# Side-chain choices in a nanobody against an S4 domain protein

The target, an RNA-binding S4 domain-containing protein from Roseobacteraceae: MTDSSGIPSMRIDKWLWHARFFKTRGRASEIAGSGGLRVNGARISKPAHLVRVGDVLTFQQERQTRIVEITRMTERRGPAPEAQSAYIDCSPEPVHDPGAPQSLPGRPDKKQRRQARQSGLGRLE

The starting nanobody, numbered sequentially along its chain: QVQLVESGGGLVQAGDSLTLSCAASGRTSSIHRMGWFRQHPGKEREFVASILSSDGITYYADSVKGRFTISRDDVKNMVYLQMNSLKPEDTAVYYCAAIALRSGYGVRKATIYWGQGTQVTVSS

Co-folded model of the target and the binder:
Amino acid sequence: MTDSSGIPSMRIDKWLWHARFFKTRGRASEIAGSGGLRVNGARISKPAHLVRVGDVLTFQQERQTRIVEITRMTERRGPAPEAQSAYIDCSPEPVHDPGAPQSLPGRPDKKQRRQARQSGLGRLE
Amino acid sequence: QVQLVESGGGLVQAGDSLTLSCAASGRTSSIHRMGWFRQHPGKEREFVASILSSDGITYYADSVKGRFTISRDDVKNMVYLQMNSLKPEDTAVYYCAAIALRSGYGVRKATIYWGQGTQVTVSS
């Protein structure tokens, strides 16, 4: 898919699924529609929001803040090496407090979220 | 390791122009992209502009399109932000940032480096 400038584009939910950030497209759509995803620092709310090469995405994945730059549009959800070739991973190193319970569901601590917000090209949540 | 130093901030009047500079040093050959963010008082940092090292493609936030221009000088390892038609809403600390590729599995991993920031104040 190309935008009006002729630059290849695709839906952000599909790209996230192809790039293997989420196991299903439905989960990717849910995250993209939740208000927790930023494209070049701007919060988006629609799973059909179009992204293109060079866009920087910020979102939460499994208690980790991810910051990634899209380097290629994808044709399919392929094997992990193919998926990983579609982006540059700019995410901060996961901060894991050894004293914190490992089983706490889905809740990153405040320090981890703040560090991620400070280190991204885009705004972080 | 990459170090970034901003300069050129200051106090100006609405409608004025100002040029920010960012000098990169260290492992500058690893830099994939450089750019500018700004932080308004009490707010999170927001993207302003960036430029790719490879082909010079530029990206701008909607709020600055047509008024701000990012450029680079590859010889001096400098990135500039020309800010025209400044408004009081542009008042912020401006930070230079760089995405520097890490060695290893091709170009899949990078580190983001930040400068210390330079204050821009636009009075009405």

The site on the target included strand residues Gly54 to Val56, Glu69 and Tyr87 to Asp89, together with neighbouring Cys90. Arg38, Asn40 and the stretch from Gln118 to Leu121 faced the nanobody's framework. All structures and binding effects described here were inferred by computation, not observed in experiments.

## 1. A110V

A110V, in CDR3, was expected to reduce affinity greatly. The binder's Ala110 had formed a backbone hydrogen bond with target Asp89, whereas the mutant had no reliable binding mode. Valine branches close to the main chain and may have crowded that pairing.

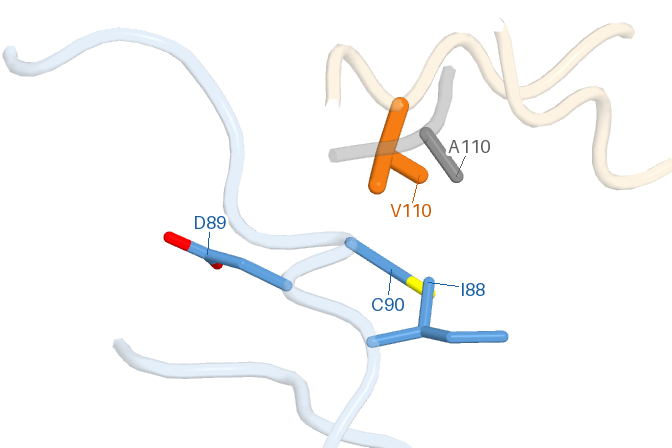
A110V beside target Ile88, Asp89 and Cys90, with the old side chain gray, the new one orange and the target blue. Here and below, any dashes link polar atoms that lie close in one sampled model; only those that persist from model to model count as bonds in the text.

## 2. R33T + L101V + I112M

The predicted effect of R33T + L101V + I112M was strongly negative. In CDR1, Arg33 had made a salt bridge with target Glu69 and a hydrogen bond to the target's Gly54 backbone. In CDR3, Leu101 and Ile112 had rested against target Ile88 and Cys90, respectively. No dependable complex emerged, and blame could not be divided among the edits.

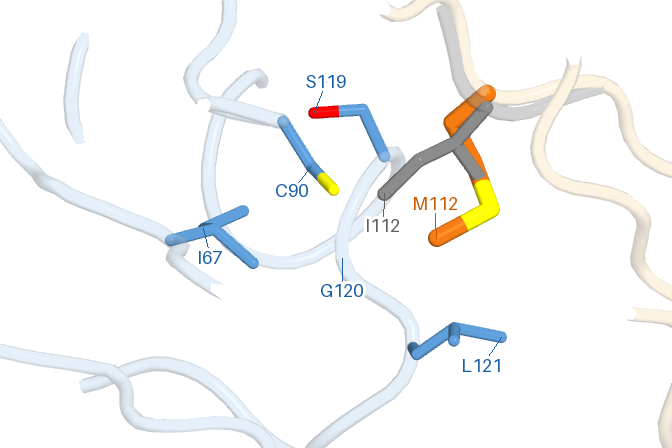
I112M near target Ile67, Cys90 and Leu121.

## 3. R33K + I99F + R108S

R33K + I99F + R108S was expected to enhance affinity and became the current lead. Lys33 kept both polar contacts of the arginine and also lay against target Glu69. In CDR3, the larger Phe99 extended its hydrophobic contact from target Cys90 to Val56, while Ser108 kept the backbone bond to target Asp89 and nestled against Ile88.

The nanobody shifted, bringing its Val107 against target Gln84 and Tyr87 and giving its Phe47 a backbone bond with target Asn40. Its Tyr59 left target Gly54, and its Lys109 lost a salt bridge to Asp89. This mutant alone could not show which edit mattered.

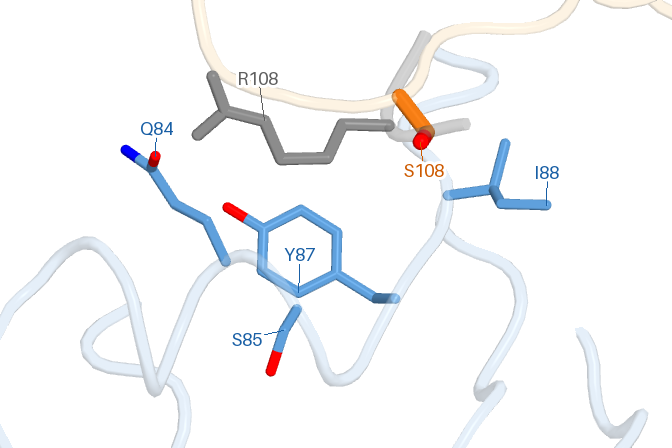
R108S with target Gln84, Tyr87 and Ile88.

## 4. K33R

Restoring arginine with K33R was expected to give a weaker binder than the current lead. Arg33 still bonded to target Gly54 and Glu69 but lacked lysine's snug fit against Glu69. The nanobody moved, losing the Phe47 bond to target Asn40, the Phe99 contact with target Val56 and the Val107 contact with target Tyr87. Since the charge was unchanged, lysine's slimmer tip probably allowed better seating.

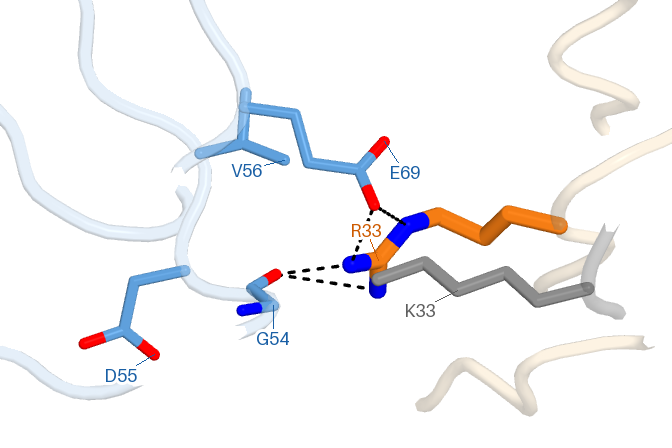
K33R with target Gly54, Val56 and Glu69.

## 5. L101E + V107F + S108H

For the CDR3 mutant L101E + V107F + S108H, the predicted effect was sharply negative. The replaced residues had together covered target Gln84, Tyr87 and Ile88, and without them no trustworthy arrangement was found. A charge facing hydrophobic Ile88 could have been responsible, as could the bulk of the new rings.

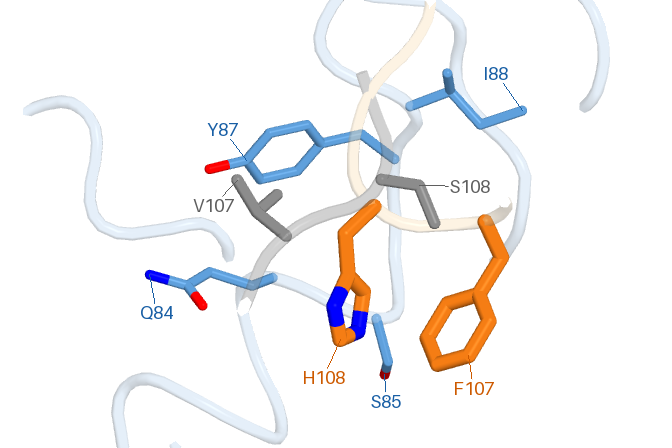
S108H + V107F near target Gln84, Tyr87 and Ile88.

## 6. K33T

K33T was expected to make a much weaker binder, and its placement on the target was uncertain. Threonine is short and neutral, so it could not replace lysine's salt bridge to target Glu69 and probably fell short of Gly54. This edit may have been enough to explain mutant 2.

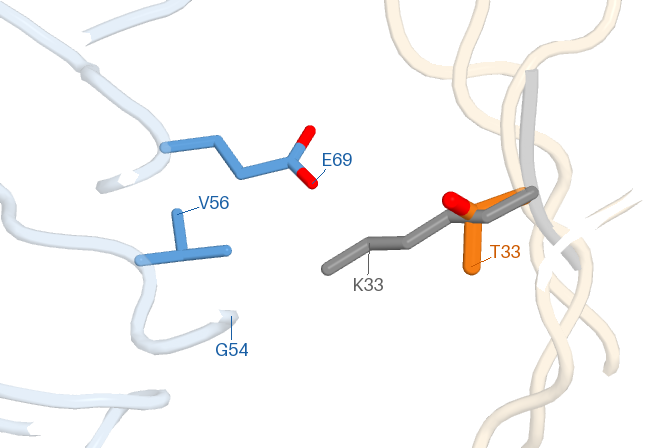
K33T facing target Gly54, Val56 and Glu69.

## 7. L101S

A large drop in affinity was predicted for L101S. Leu101 had covered target Ile88, and the mutant found no convincing fit. Small, polar serine presumably left that greasy side chain exposed, suggesting that this modest-looking contact was an anchor.

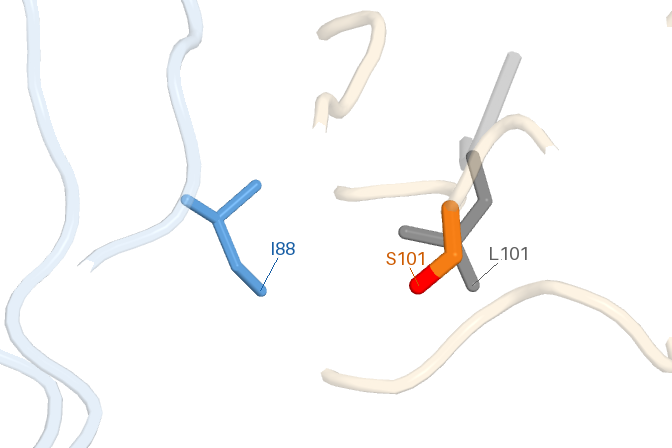
L101S opposite target Ile88.

## 8. S108N

S108N was expected to reduce affinity. Asn108 kept the backbone bond to target Asp89 and added a hydrogen bond to the target's Gln84 backbone, and binder Asp62 gained a salt bridge with target Arg52. However, position 108 lost contact with target Ile88, and binder Val107 came away from Gln84 and Tyr87. The new polar bonds apparently did not repay the lost packing.

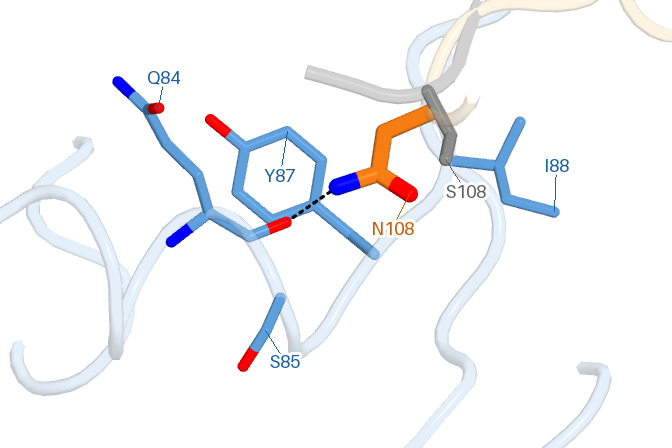
S108N with target Gln84, Tyr87 and Ile88.

## 9. Y59M

Y59M, in CDR2, was expected to be a stronger binder and replaced the current lead, carrying Lys33, Phe99 and Ser108 forward. Tyr59 had only grazed target Val53, whereas Met59 settled against target Gly54. A flexible chain may follow the surface at a glycine better than a rigid ring does. Binder Lys33 gave up its close packing against target Glu69 but kept the salt bridge.

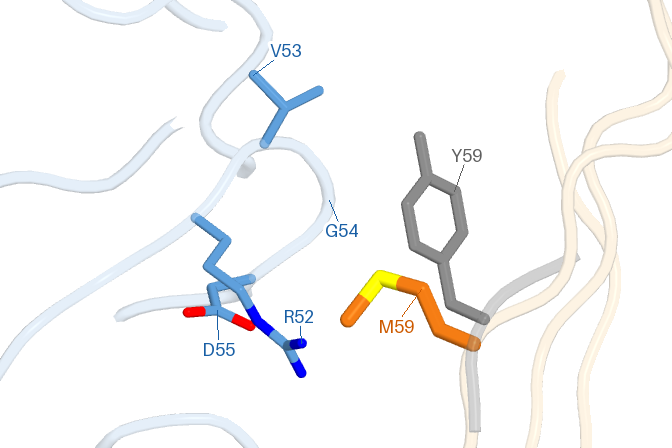
Y59M beside target Val53, Gly54 and Asp55.

## 10. G106T

The predicted effect of G106T, in CDR3, was neutral, so the current lead stayed. Gly106 had brushed target Gln84, and Thr106 made no lasting contact. The position seemed to lie at the rim, with room for a side chain but little for it to do.

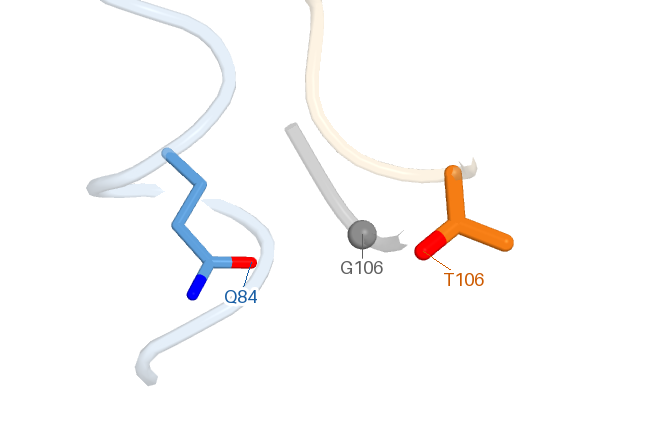
G106T near target Gln84.

## 11. R102K

R102K, also in CDR3, was expected to leave affinity about the same and was not kept. Arg102 had bridged to target Glu93 in the starting design, but in the current lead it merely skimmed target Ser91. Lys102 had no persistent partner, so the exchange of positive residues probably disturbed little.

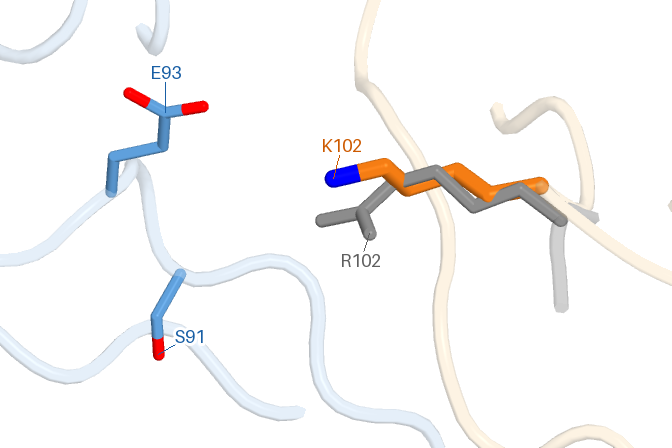
R102K near target Ser91 and Glu93.

## 12. K33S

For K33S, the predicted effect was severely negative. With lysine's links to target Gly54 and Glu69 removed, no credible complex formed. Serine lacks threonine's branching yet also fared badly, which pointed to missing reach and charge rather than crowding.

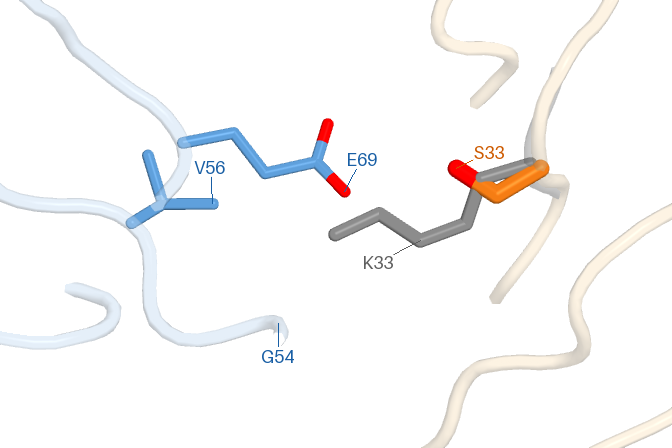
K33S facing target Gly54, Val56 and Glu69.

## 13. F99Y + G106S + S108T

F99Y + G106S + S108T was expected to be a weaker binder. Tyr99 still covered target Val56 and Cys90, Thr108 retained serine's contacts with target Ile88 and Asp89, and Ser106 had no stable partner. Farther off, framework Phe37 lost target Leu121. The largely unchanged contacts at the edited positions did not explain the decline.

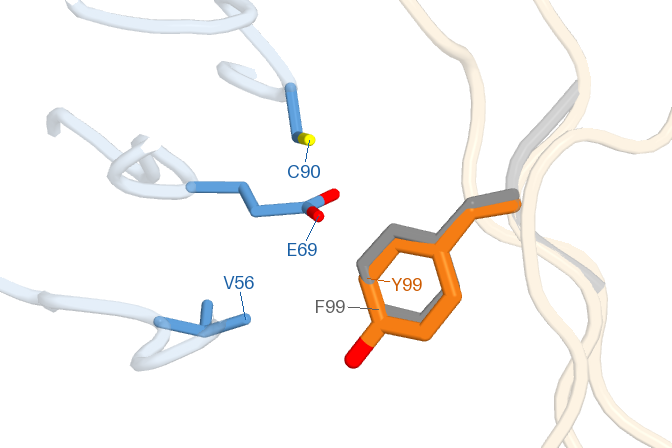
F99Y with target Val56, Glu69 and Cys90.

## 14. S108P

No appreciable change in affinity was predicted for S108P, and serine was retained. Pro108 lost the contact with target Ile88, while binder Met59 gained one with target Asp55. The backbone bond to target Asp89 survived, presumably through the carbonyl, since proline has no amide hydrogen. Unlike asparagine, proline preserved the contacts of binder Val107, which may explain why it was tolerated.

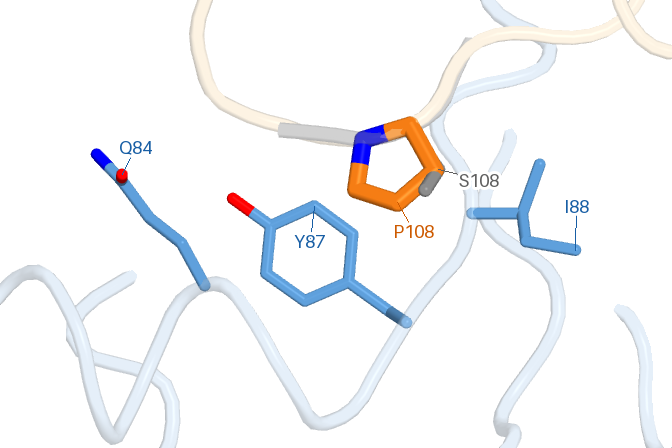
S108P with target Gln84, Tyr87 and Ile88.

## 15. K33G + F99I + I112V

K33G + F99I + I112V was expected to reduce affinity drastically. All three edits shrank side chains: Lys33 had held target Gly54 and Glu69, Phe99 had spanned target Val56 and Cys90, and Ile112 had also met Cys90. The mutant could not be placed reliably. Given mutants 6 and 12, losing the lysine may have sufficed.

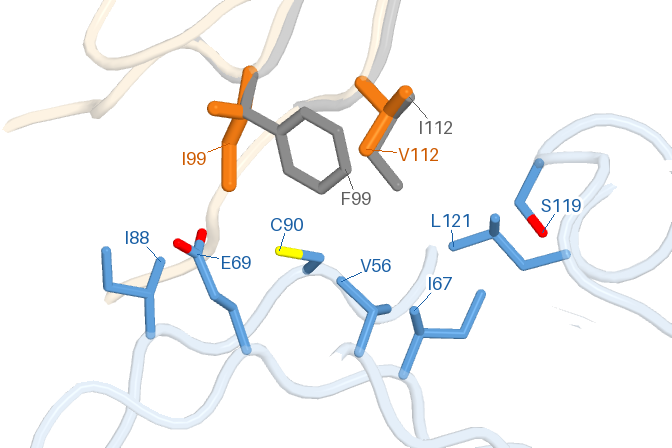
F99I + I112V near target Val56, Ile67 and Cys90.

## 16. I112V

On its own, I112V had a negative predicted effect. One carbon shorter than isoleucine, Val112 hardly reached target Cys90. Framework Phe37 and Trp114 both lost packing against target Leu121, and Trp114 also against Ser119. Isoleucine thus seemed to support a hydrophobic cluster extending beyond its own contact.

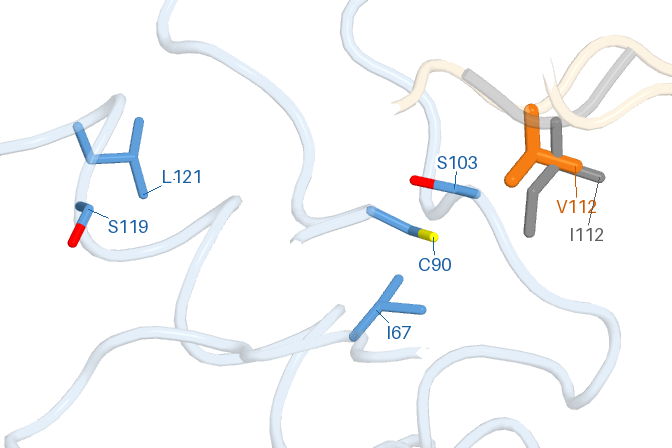
I112V with target Cys90, Ser119 and Leu121.

## 17. F99H + V107T + A110L

F99H + V107T + A110L was expected to be a far weaker binder and yielded no well-defined complex. Polar groups replaced hydrophobic ones at position 99, facing target Val56 and Cys90, and at 107, facing target Gln84 and Tyr87. Leucine added bulk where Ala110 had paired with the target's Asp89 backbone. That echoed A110V, although no edit was isolated here.

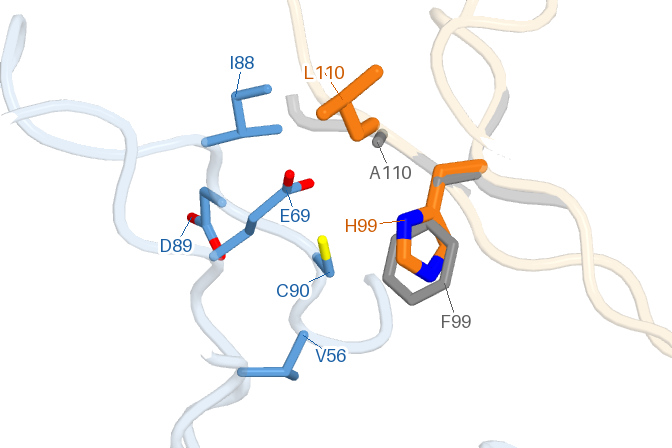
A110L + F99H near target Val56, Asp89 and Cys90.

## What the target wants

The best design was mutant 9, carrying R33K + Y59M + I99F + R108S. Its interface was modelled with confidence, and it was expected to be a much stronger binder than the starting nanobody.

Its sequence: QVQLVESGGGLVQAGDSLTLSCAASGRTSSIHKMGWFRQHPGKEREFVASILSSDGITMYADSVKGRFTISRDDVKNMVYLQMNSLKPEDTAVYYCAAFALRSGYGVSKATIYWGQGTQVTVSS

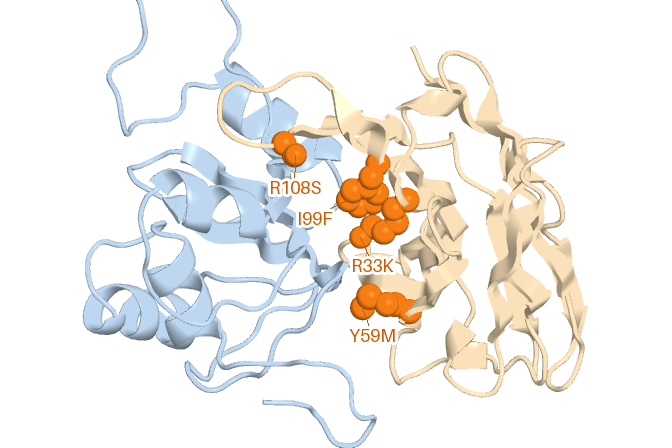
The whole final complex, with the target pale blue, the binder pale orange and side chains that differ from the start as orange spheres.

The predictions favored a long, positive side chain at binder position 33, lysine over arginine, to reach target Glu69 and Gly54. They also favored hydrophobic cover: Met59 on target Gly54, Leu101 on target Ile88 and Ile112 on target Cys90. Phe99 on target Val56 and Cys90, and Val107 on target Gln84 and Tyr87, fitted this pattern, though neither was tested alone.

Backbone pairing with target Asp89 was best served by compact residues, serine or proline at binder position 108 and alanine at 110. Binder positions 102 and 106 tolerated the substitutions tried. Framework Phe37, Glu44, Phe47 and Trp114 completed the interface but were never varied.

The predictions argued against short, neutral residues at 33, serine at 101, valine at 110 or 112, and polar bonds gained at the cost of packing.